# A nanobody against a Mesorhizobium short-chain dehydrogenase

The target was a short-chain dehydrogenase from Mesorhizobium: MGASMMMVAFAGLEALTRALALELGPIRVNTIRPGVIDSEMWAGMPQTKREAFFALVRESFPAGRVGKVDDIGKAALFLMTNDFVTGAILEVSGGETLVSIE

The starting nanobody, numbered sequentially along its chain, was: QVQLVESVGGLVQPGDSLRLSCAASGPTYSRNIMAWFRQVPGKEREFVSHISRRGRTRYADSVEGRFTISRDSAKRTVYLQMNTLAPEDTAAYYCAAYRLIRNPDDPPSVSMSWGQGTLVTVSS

Here is the predicted structure of the unmutated complex.
């Protein structure tokens, strides 16, 4: 298992995270929502198209870059080690969700 | 969809300059990064340069300092000024345009459009 968090199904994720955090306390339950990360996830996309996509991500989103696996790893470490944080949905996307596409 | 038409290329001598243009049309033009790629027969198409909607440019190492990309939004045209041409620059040159797209339930993806290509030959 790599340092990256696995993408979890969208439906009900926020509600599930909060419900489990409440139900399983003092066990902490948090979720990371990653944006576009330069990882093996894109290996099936043709190289020219992948490079174009990453250029657009750099140009379009506030962070000005594609995410790295280490960006997600840092977020995971924070959630794992901060014992006052539970029930959180942490978006680690370089601001992707703030931008309208189309 | 963006439609792209490159200018006629040509046959030039080493050290010469040549300017390519690419006229773009279509309803999404203003949302595109405009780019140039090139392809030597038998090899993969390779990145040459792009220019963003905001005018930020990027170049392949092999052409940086010699080639300049520019964009005239009023004319919907992208240009590639190629200076100090060498035989290794001989290729078919393709104009490209790409933009982000988002489906409601999917992560964002990319739409790419290509011109038909124009041949540039630098004599050896």
């Amino acid at each position: 298992m790599g340092a990256s968090m696995m993408m979890v199904a969208f439906a009900g994720l926020e509600a599930l995270t909060r419900a489990l955090a409440l139900e399983l306390g003092p066990i902490r339950v948090n979720t990371i929502r990653p944006g576009v990360i330069d990882s093996e996830m894109w290996a099936g996309m043709p190289q020219t198209k992948r490079e174009a996509f990453f250029a657009l991500v750099r140009e379009s989103f506030p962070a000005g870059r594609v995410g790295k696996v280490d960006d997600i790893g840092k977020a995971a470490l924070f959630l794992m080690t901060n014992d006052f944080v539970t029930g959180a949905i942490l978006e680690v996307s370089g601001g992707e969700t703030l931008v309208s596409i189309e | 969809q963006v439609q792209l038409v490159e200018s006629v290329g040509g046959l030039v001598q080493p050290g010469d300059s040549l300017r390519l243009s690419c006229a773009a049309s279509g309803p999404t033009y203003s949302r595109n990064i405009m780019a140039w790629f090139r392809q030597v027969p038998g090899k993969e198409r390779e990145f040459v340069s792009h220019i963003s909607r905001r005018g930020r440019t990027r170049y392949a190492d092999s052409v940086e300092g010699r080639f300049t990309i520019s964009r005239d939004s009023a004319k919907r045209t992208v240009y590639l000024q190629m200076n100090t041409l060498a035989p290794e620059d001989t290729a078919a040159y393709y104009c490209a345009a790409y933009r982000l797209i988002r489906n409601p339930d999917d992560p964002p993806s990319v739409s790419m459009s290509w011109g038909q290509g124009t041949l540039v030959t630098v004599s050896s």

All structures and binding outcomes described here were computed predictions, not measurements.

## CDR1 and CDR2 along the target helix

Predicted affinity after R31K, I33M and R53S, the first trial, improved. In CDR1, Lys31 kept arginine's contact with target Glu102 and added a salt bridge to it. Met33 lay against target Ala55 and Glu59, where isoleucine had met Ala55 and Leu56. In CDR2, Ser53 gave up only marginal contacts, although neighbouring Arg54 lost its salt bridge to target Glu59. The new charge pair may have helped, but no swap was tested alone. This variant became the template, the design on which further swaps were made.

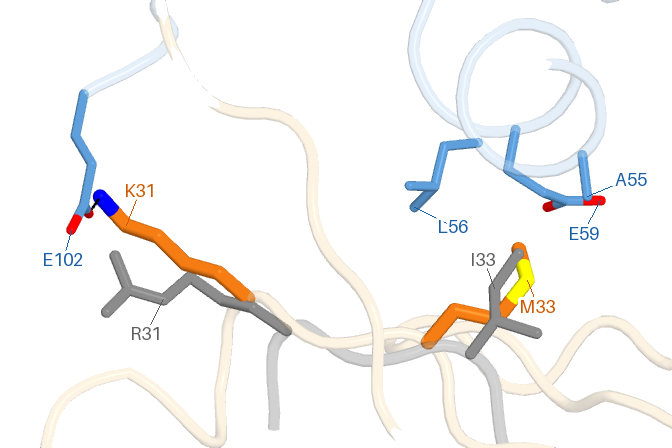
I33M and R31K, with old side chains in gray, new ones in orange, and target Ala55, Leu56, Glu59 and Glu102 in blue. Throughout, dashed lines are the polar contacts of just the one model drawn; a bond that most other predictions lack is treated as absent in the text.

With R58E, Y98A, D106G and S109A introduced in trial 2, modelled affinity rose. The binder's Arg58 had sat near the target's own Arg58, and glutamate turned that repulsion into a salt bridge, a plausible benefit despite the nearby target Glu51. In CDR3, Ala98 surrendered most of tyrosine's packing on target Ala52 and Leu56, while binder Met33 gained contact with Ala52. Positions 106 and 109 were peripheral before and after. All four swaps entered the template.

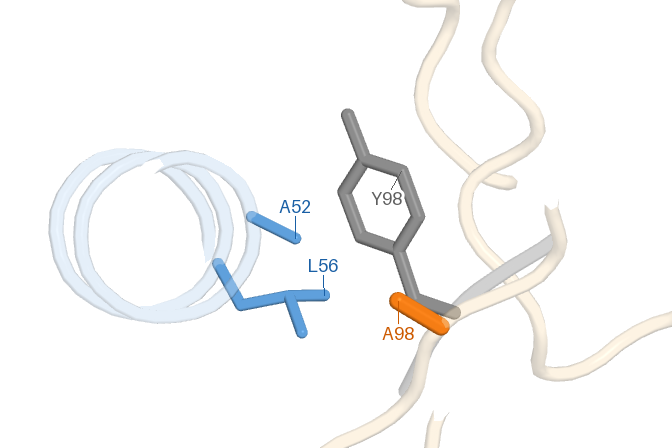
Y98A beside target Ala52 and Leu56.

## The CDR3 loop and its neighbours

When R99F, P104D and P107I were applied in trial 3, predicted binding stayed about the same. Position 99 only grazed target Leu56, and position 104 had no steady partner, which may explain why such different chemistry was tolerated. Ile107 lost proline's packing on target Trp42, while binder His50 gained a hydrogen bond to target Glu51. The template was unchanged.

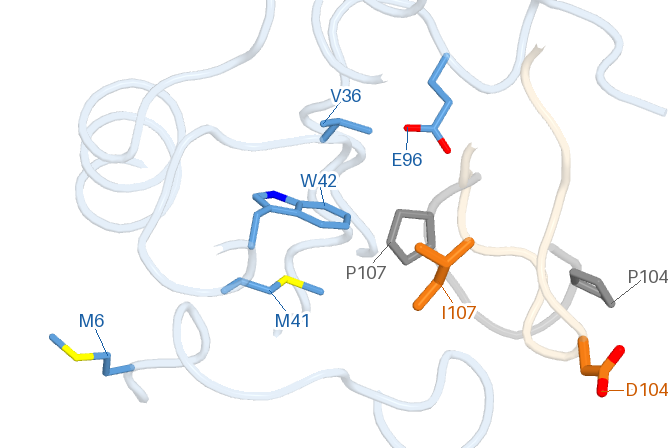
P107I and P104D with target Met6, Val36, Met41, Trp42 and Glu96.

Following S52Y, L100M, D105E and M112F in trial 4, the binder was predicted to bind more weakly. Tyr52 still touched target Glu59 but lacked serine's hydrogen bond to it. Phe112 kept target Lys49 and Ala52 but not Thr48, and Met100 retained leucine's partners. Binder Met33 and His50 both lost their packing on target Ala55, perhaps displaced by the bulky tyrosine that now lay there. None of these swaps was kept.

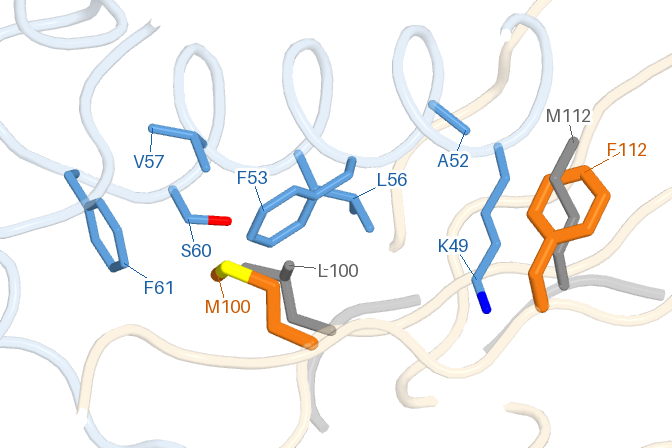
L100M and M112F with target Lys49, Ala52, Phe53, Leu56 and Phe61.

Trial 5 modified the binder through R54I, R102I and D105Q, and its computed affinity fell sharply. Arg102 had hydrogen-bonded to the backbone of target Ile101 and Glu102. Isoleucine packed against target Phe61 and Ile101 but made neither bond. Ile54 had no steady partner, and binder Lys31 lost its salt bridge to target Glu102. A looser hold on the target's C-terminal end may have outweighed Gln105's new contact with target Met7. The swaps were dropped.

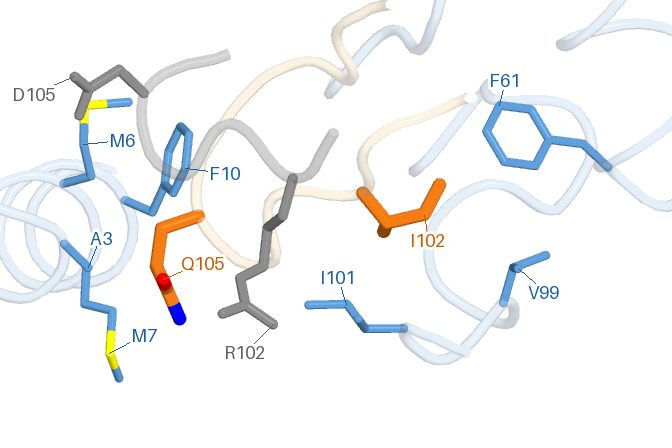
R102I and D105Q with target Met7, Phe10, Phe61 and Ile101.

With H50N, L100P, G106H and V110L in place in trial 6, the binder was predicted to underperform the template by a wide margin, and was set aside. It could not be placed reliably on the target, so its contacts were unknown. In the template, Leu100 nestled among target Phe53, Leu56, Phe61 and Ile101. Proline would shorten that reach and constrain the backbone, though the other swaps could also have contributed.

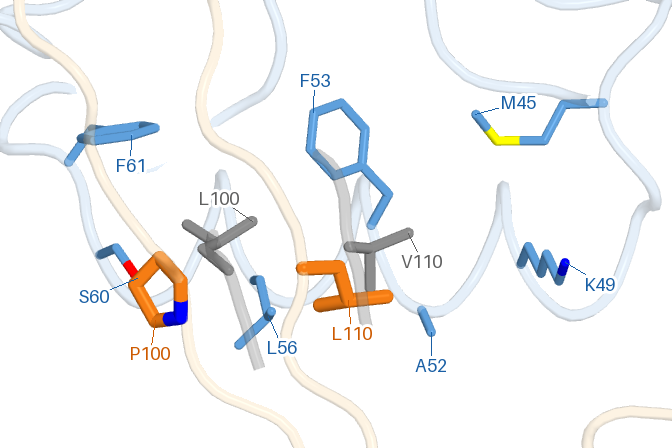
L100P and V110L with target Met45, Lys49, Phe53, Leu56 and Phe61.

Modelled affinity after D105Y, P107R and V110P, in trial 7, improved. Asp105 had merely brushed target Phe10, whereas tyrosine packed against target Met6. Arg107 exchanged proline's contact with target Trp42 for a salt bridge to Glu96. Pro110 kept valine's target partners, Met45, Lys49 and Phe53, and may have stiffened the loop. Binder Pro108 also gained target Phe53, while Arg102 let go of target Glu102. All three swaps joined the template, their separate contributions unresolved.

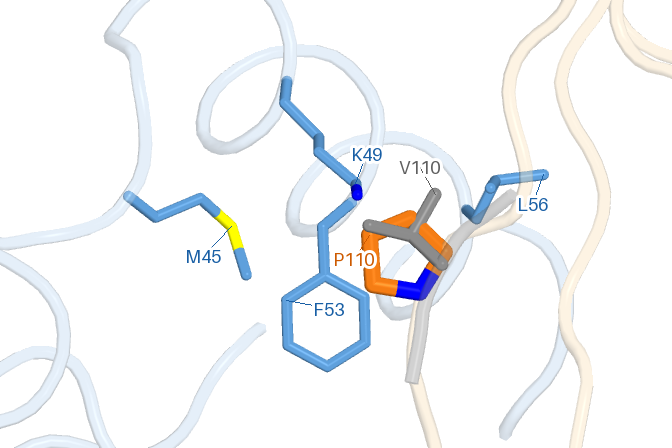
V110P against target Met45, Lys49, Phe53 and Leu56.

With M33I, H50S, L100V and I101L introduced in trial 8, expected affinity fell steeply, and no trustworthy binding arrangement emerged. Binder Met33 and His50 had both rested on target Ala55, and Leu100 on the nearby hydrophobic patch. Shortening all three side chains may have removed too much packing, but there were no new contacts to confirm this. The template stood.

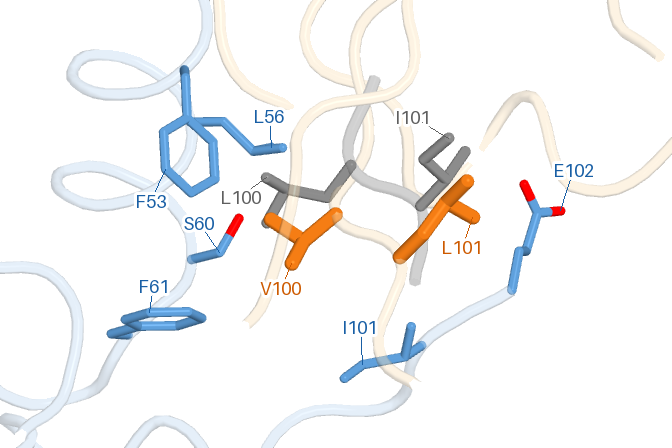
Binder swaps L100V and I101L with target Phe53, Leu56, Phe61, Ile101 and Glu102.

## Around target Glu59, Phe61 and Glu96

When R54K, I101V and P108L were applied in trial 9, predicted binding weakened. In this template, Arg54 held target Glu59 by a salt bridge and a hydrogen bond to its backbone, whereas lysine hardly reached it despite having the same charge. Leu108 gained target Val99 and a backbone hydrogen bond to Glu96, but lost proline's contact with Phe53. Binder Leu100 also slipped off target Phe61, and position 101 remained marginal. Nothing was carried forward.

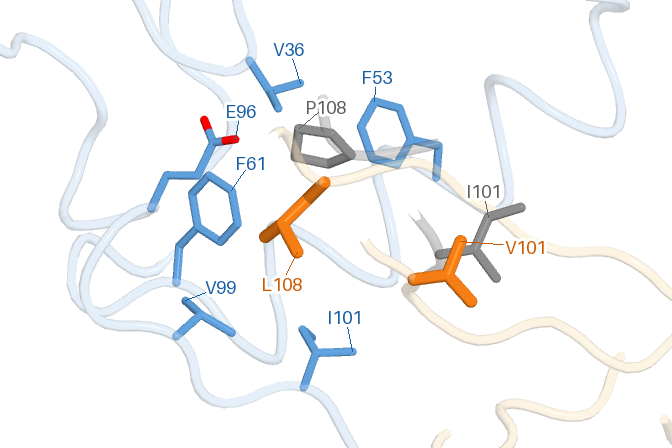
Binder swaps P108L and I101V with target Phe53, Phe61, Glu96, Val99 and Ile101.

Following S52D, R54L, Y105E and P108T in trial 10, the binder was expected to bind more weakly. Asp52 put a negative charge beside target Glu59, and neither Leu54 nor binder Arg56 now formed a salt bridge there, which probably made CDR2 a poorer match for this acidic spot. Glu105 lost tyrosine's packing on target Met6. Thr108 hydrogen-bonded to target Glu96 but gave up Phe53 and Phe61. The template was retained.

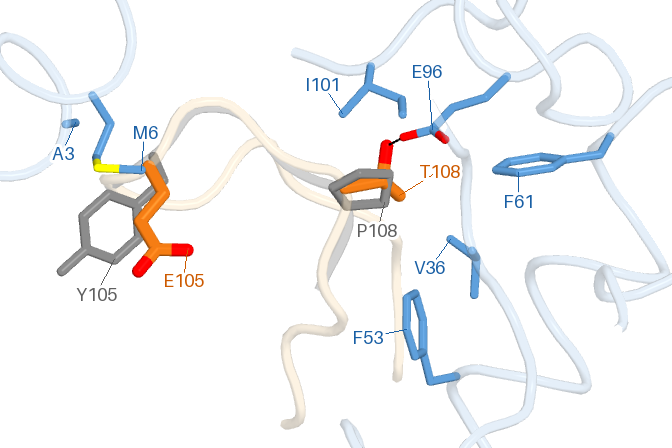
P108T and Y105E with target Met6, Phe53, Phe61, Glu96 and Ile101.

Trial 11 altered the binder through E58D, L100M and M112F, and its predicted affinity fell. Aspartate, one carbon shorter than glutamate, lost the salt bridge to target Arg58, suggesting that reach mattered as well as charge. Met100 added target Val57 and Phe112 kept the same partners, but binder Lys31 lost its pairing with target Glu102. These swaps were discarded.

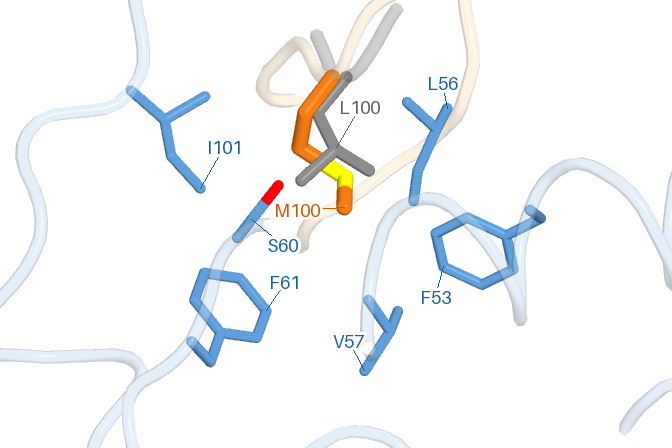
L100M among target Phe53, Leu56, Val57, Phe61 and Ile101.

With S52G, L100M and P108I in place in trial 12, the modelled binder underperformed the template and did not replace it. Glycine removed the hydroxyl that had bonded to target Glu59. Met100 traded target Phe53 for Val57, and Ile108 added target Val36. CDR2 gained hydrogen bonds involving backbone atoms, but binder Arg54, Arg56 and Arg107 all lost their salt bridges, possibly the greater cost.

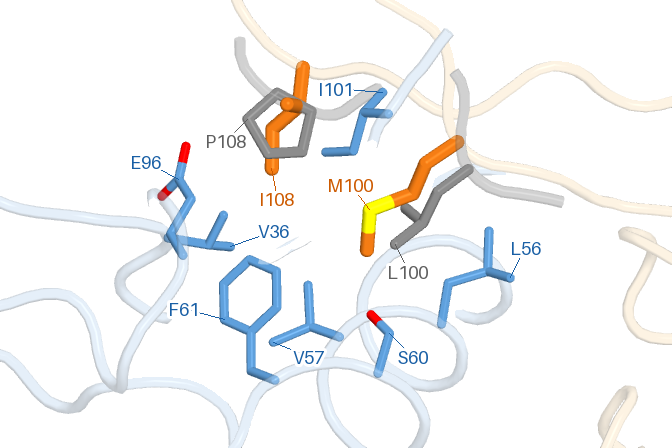
L100M and P108I with target Val36, Leu56, Val57, Phe61 and Glu96.

## The hydrophobic patch facing CDR3

Computed affinity after R54E, L100F and R107K, in trial 13, was greatly reduced. Glu54 lost arginine's bonds to target Glu59, as might be expected of a charge reversal. Lys107 preserved the salt bridge to target Glu96 but came near the like-charged target Arg33. Phe100 added target Val57 and Ser60 to leucine's partners, so broader hydrophobic contact did not ensure a better design. The template stayed as it was.

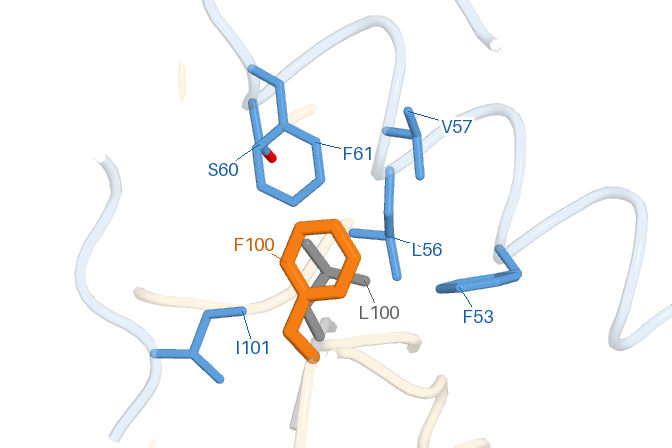
L100F among target Phe53, Leu56, Val57, Ser60, Phe61 and Ile101.

With M33I, P108L and P110V introduced in trial 14, predicted affinity dropped sharply. Ile33 lost target Ala55 and Val110 lost target Met45. Leu108 kept proline's partners, yet binder Leu100 left target Phe61 and Arg107 lost its salt bridge to target Glu96. Removing both prolines may have loosened the loop that positioned those side chains. The swaps were not adopted.

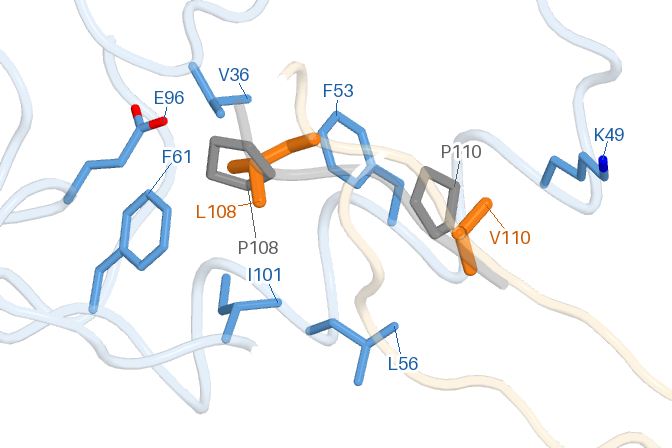
P108L and P110V with target Lys49, Phe53, Phe61, Glu96 and Ile101.

When S52N, L100R, I101M and P108A were applied in trial 15, binding was predicted to weaken greatly. The variant had no dependable placement from which to read contacts. Arginine at binder position 100 would bring a charge into the hydrophobic patch, and alanine would remove the ring of Pro108. Either could have been costly, and the template was kept.

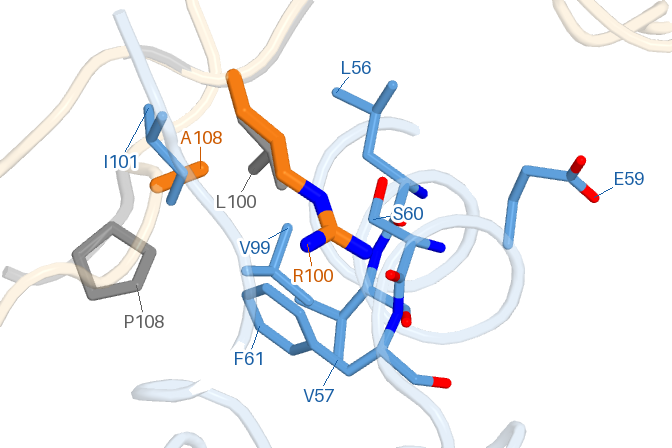
L100R and P108A, with the variant laid onto the template's pose, near target Leu56, Glu59, Phe61 and Ile101.

Following A98M, R107H and P108K in trial 16, the binder was modelled as binding more weakly. Met98 packed on target Ala52 and Leu56, which alanine had only skimmed. His107 exchanged the salt bridge with target Glu96 for contact with Met6 and Phe10. Lys108 bonded to the backbone of target Glu96 and Val99 but lost Phe53, and binder Leu100 again left target Phe61. The new contacts apparently did not repay the losses, and no swap was retained.

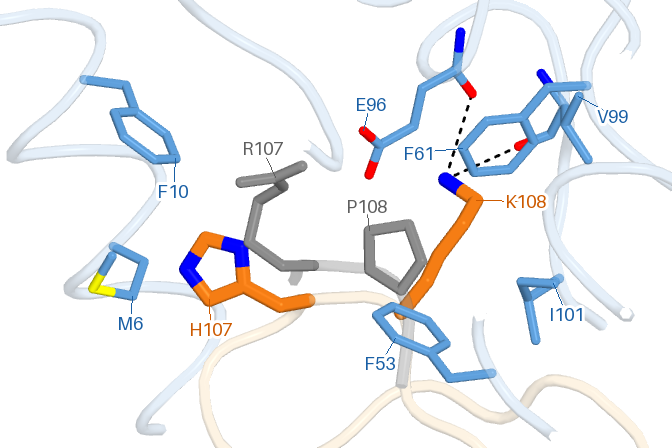
P108K and R107H with target Met6, Phe10, Phe53, Glu96 and Val99.

Trial 17 changed the binder through L100V, I101F and P104S, and its expected affinity fell steeply. Val100 reached only target Ile101, leaving Phe53, Leu56 and Phe61. Binder Phe101 stayed peripheral, and Ser104 gained a backbone hydrogen bond with target Ala3. An underfilled patch at position 100 seemed the likeliest explanation, although valine was not tested alone. The variant was set aside.

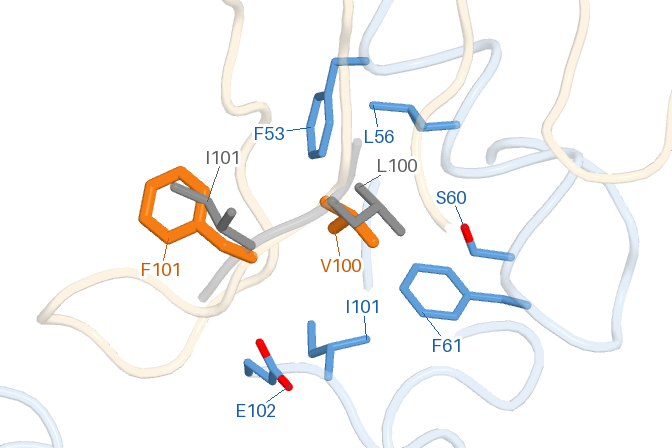
Binder swaps L100V and I101F with target Phe53, Leu56, Phe61, Ile101 and Glu102.

With M33L, R54P and P108I in place in trial 18, the binder was predicted to underperform the template. Leu33 lost target Ala52, and Pro54 touched target Glu59 without arginine's salt bridge or hydrogen bond. Ile108 kept proline's partners, but binder Leu100 once more lost target Phe61, hinting at an indirect effect through the loop. These swaps were not kept.

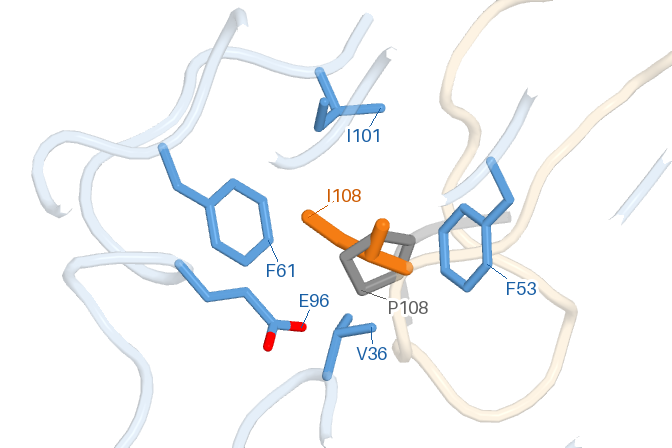
P108I with target Val36, Phe53, Phe61, Glu96 and Ile101.

## The interface as a whole

The best design was the template from trial 7, carrying R31K, I33M, R53S, R58E, Y98A, D105Y, D106G, P107R, S109A and V110P. It was predicted to be far better than the starting nanobody, with moderate confidence in its modelled interface.

Its sequence was: QVQLVESVGGLVQPGDSLRLSCAASGPTYSKNMMAWFRQVPGKEREFVSHISSRGRTEYADSVEGRFTISRDSAKRTVYLQMNTLAPEDTAAYYCAAARLIRNPYGRPAPSMSWGQGTLVTVSS

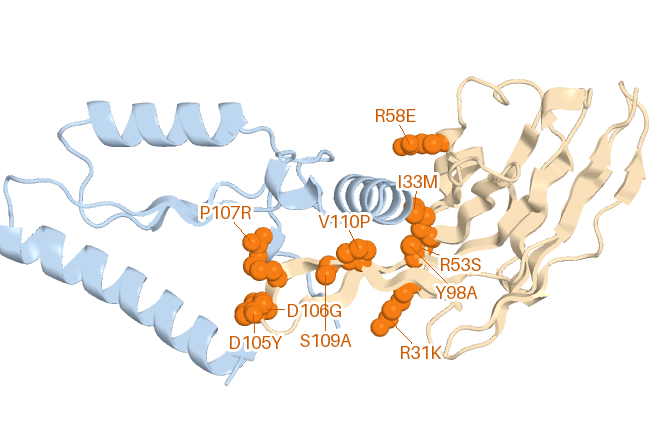
The whole final complex, with the target pale blue, the binder pale orange, and side chains that differ from the start as orange spheres.

The predictions favored a hydrophobic centre in CDR3, with Leu100 on target Phe53, Leu56, Phe61 and Ile101, and Pro108 and Pro110 packed alongside. Nonpolar contacts extended through binder Met33 and Met112 on the target helix, Tyr105 on target Met6, and framework Phe37 and Trp114 on target Thr48.

Around that centre they favored complementary charges with enough reach: binder Lys31 for target Glu102, Glu58 for target Arg58, and Arg107 for target Glu96. Target Glu59 was best served by the binder's small hydrogen-bonding Ser52 together with Arg54 and Arg56.

The predictions disfavored acidic side chains facing target Glu59, a shorter acid at binder position 58, isoleucine in place of Arg102, and every variant that replaced Leu100 or Pro108. Whenever Pro108 was replaced and Leu100 kept, the leucine lost target Phe61. Because swaps always came in groups, these preferences remained inferences, but together they pointed to preserving the shape of CDR3 and matching the charges around it.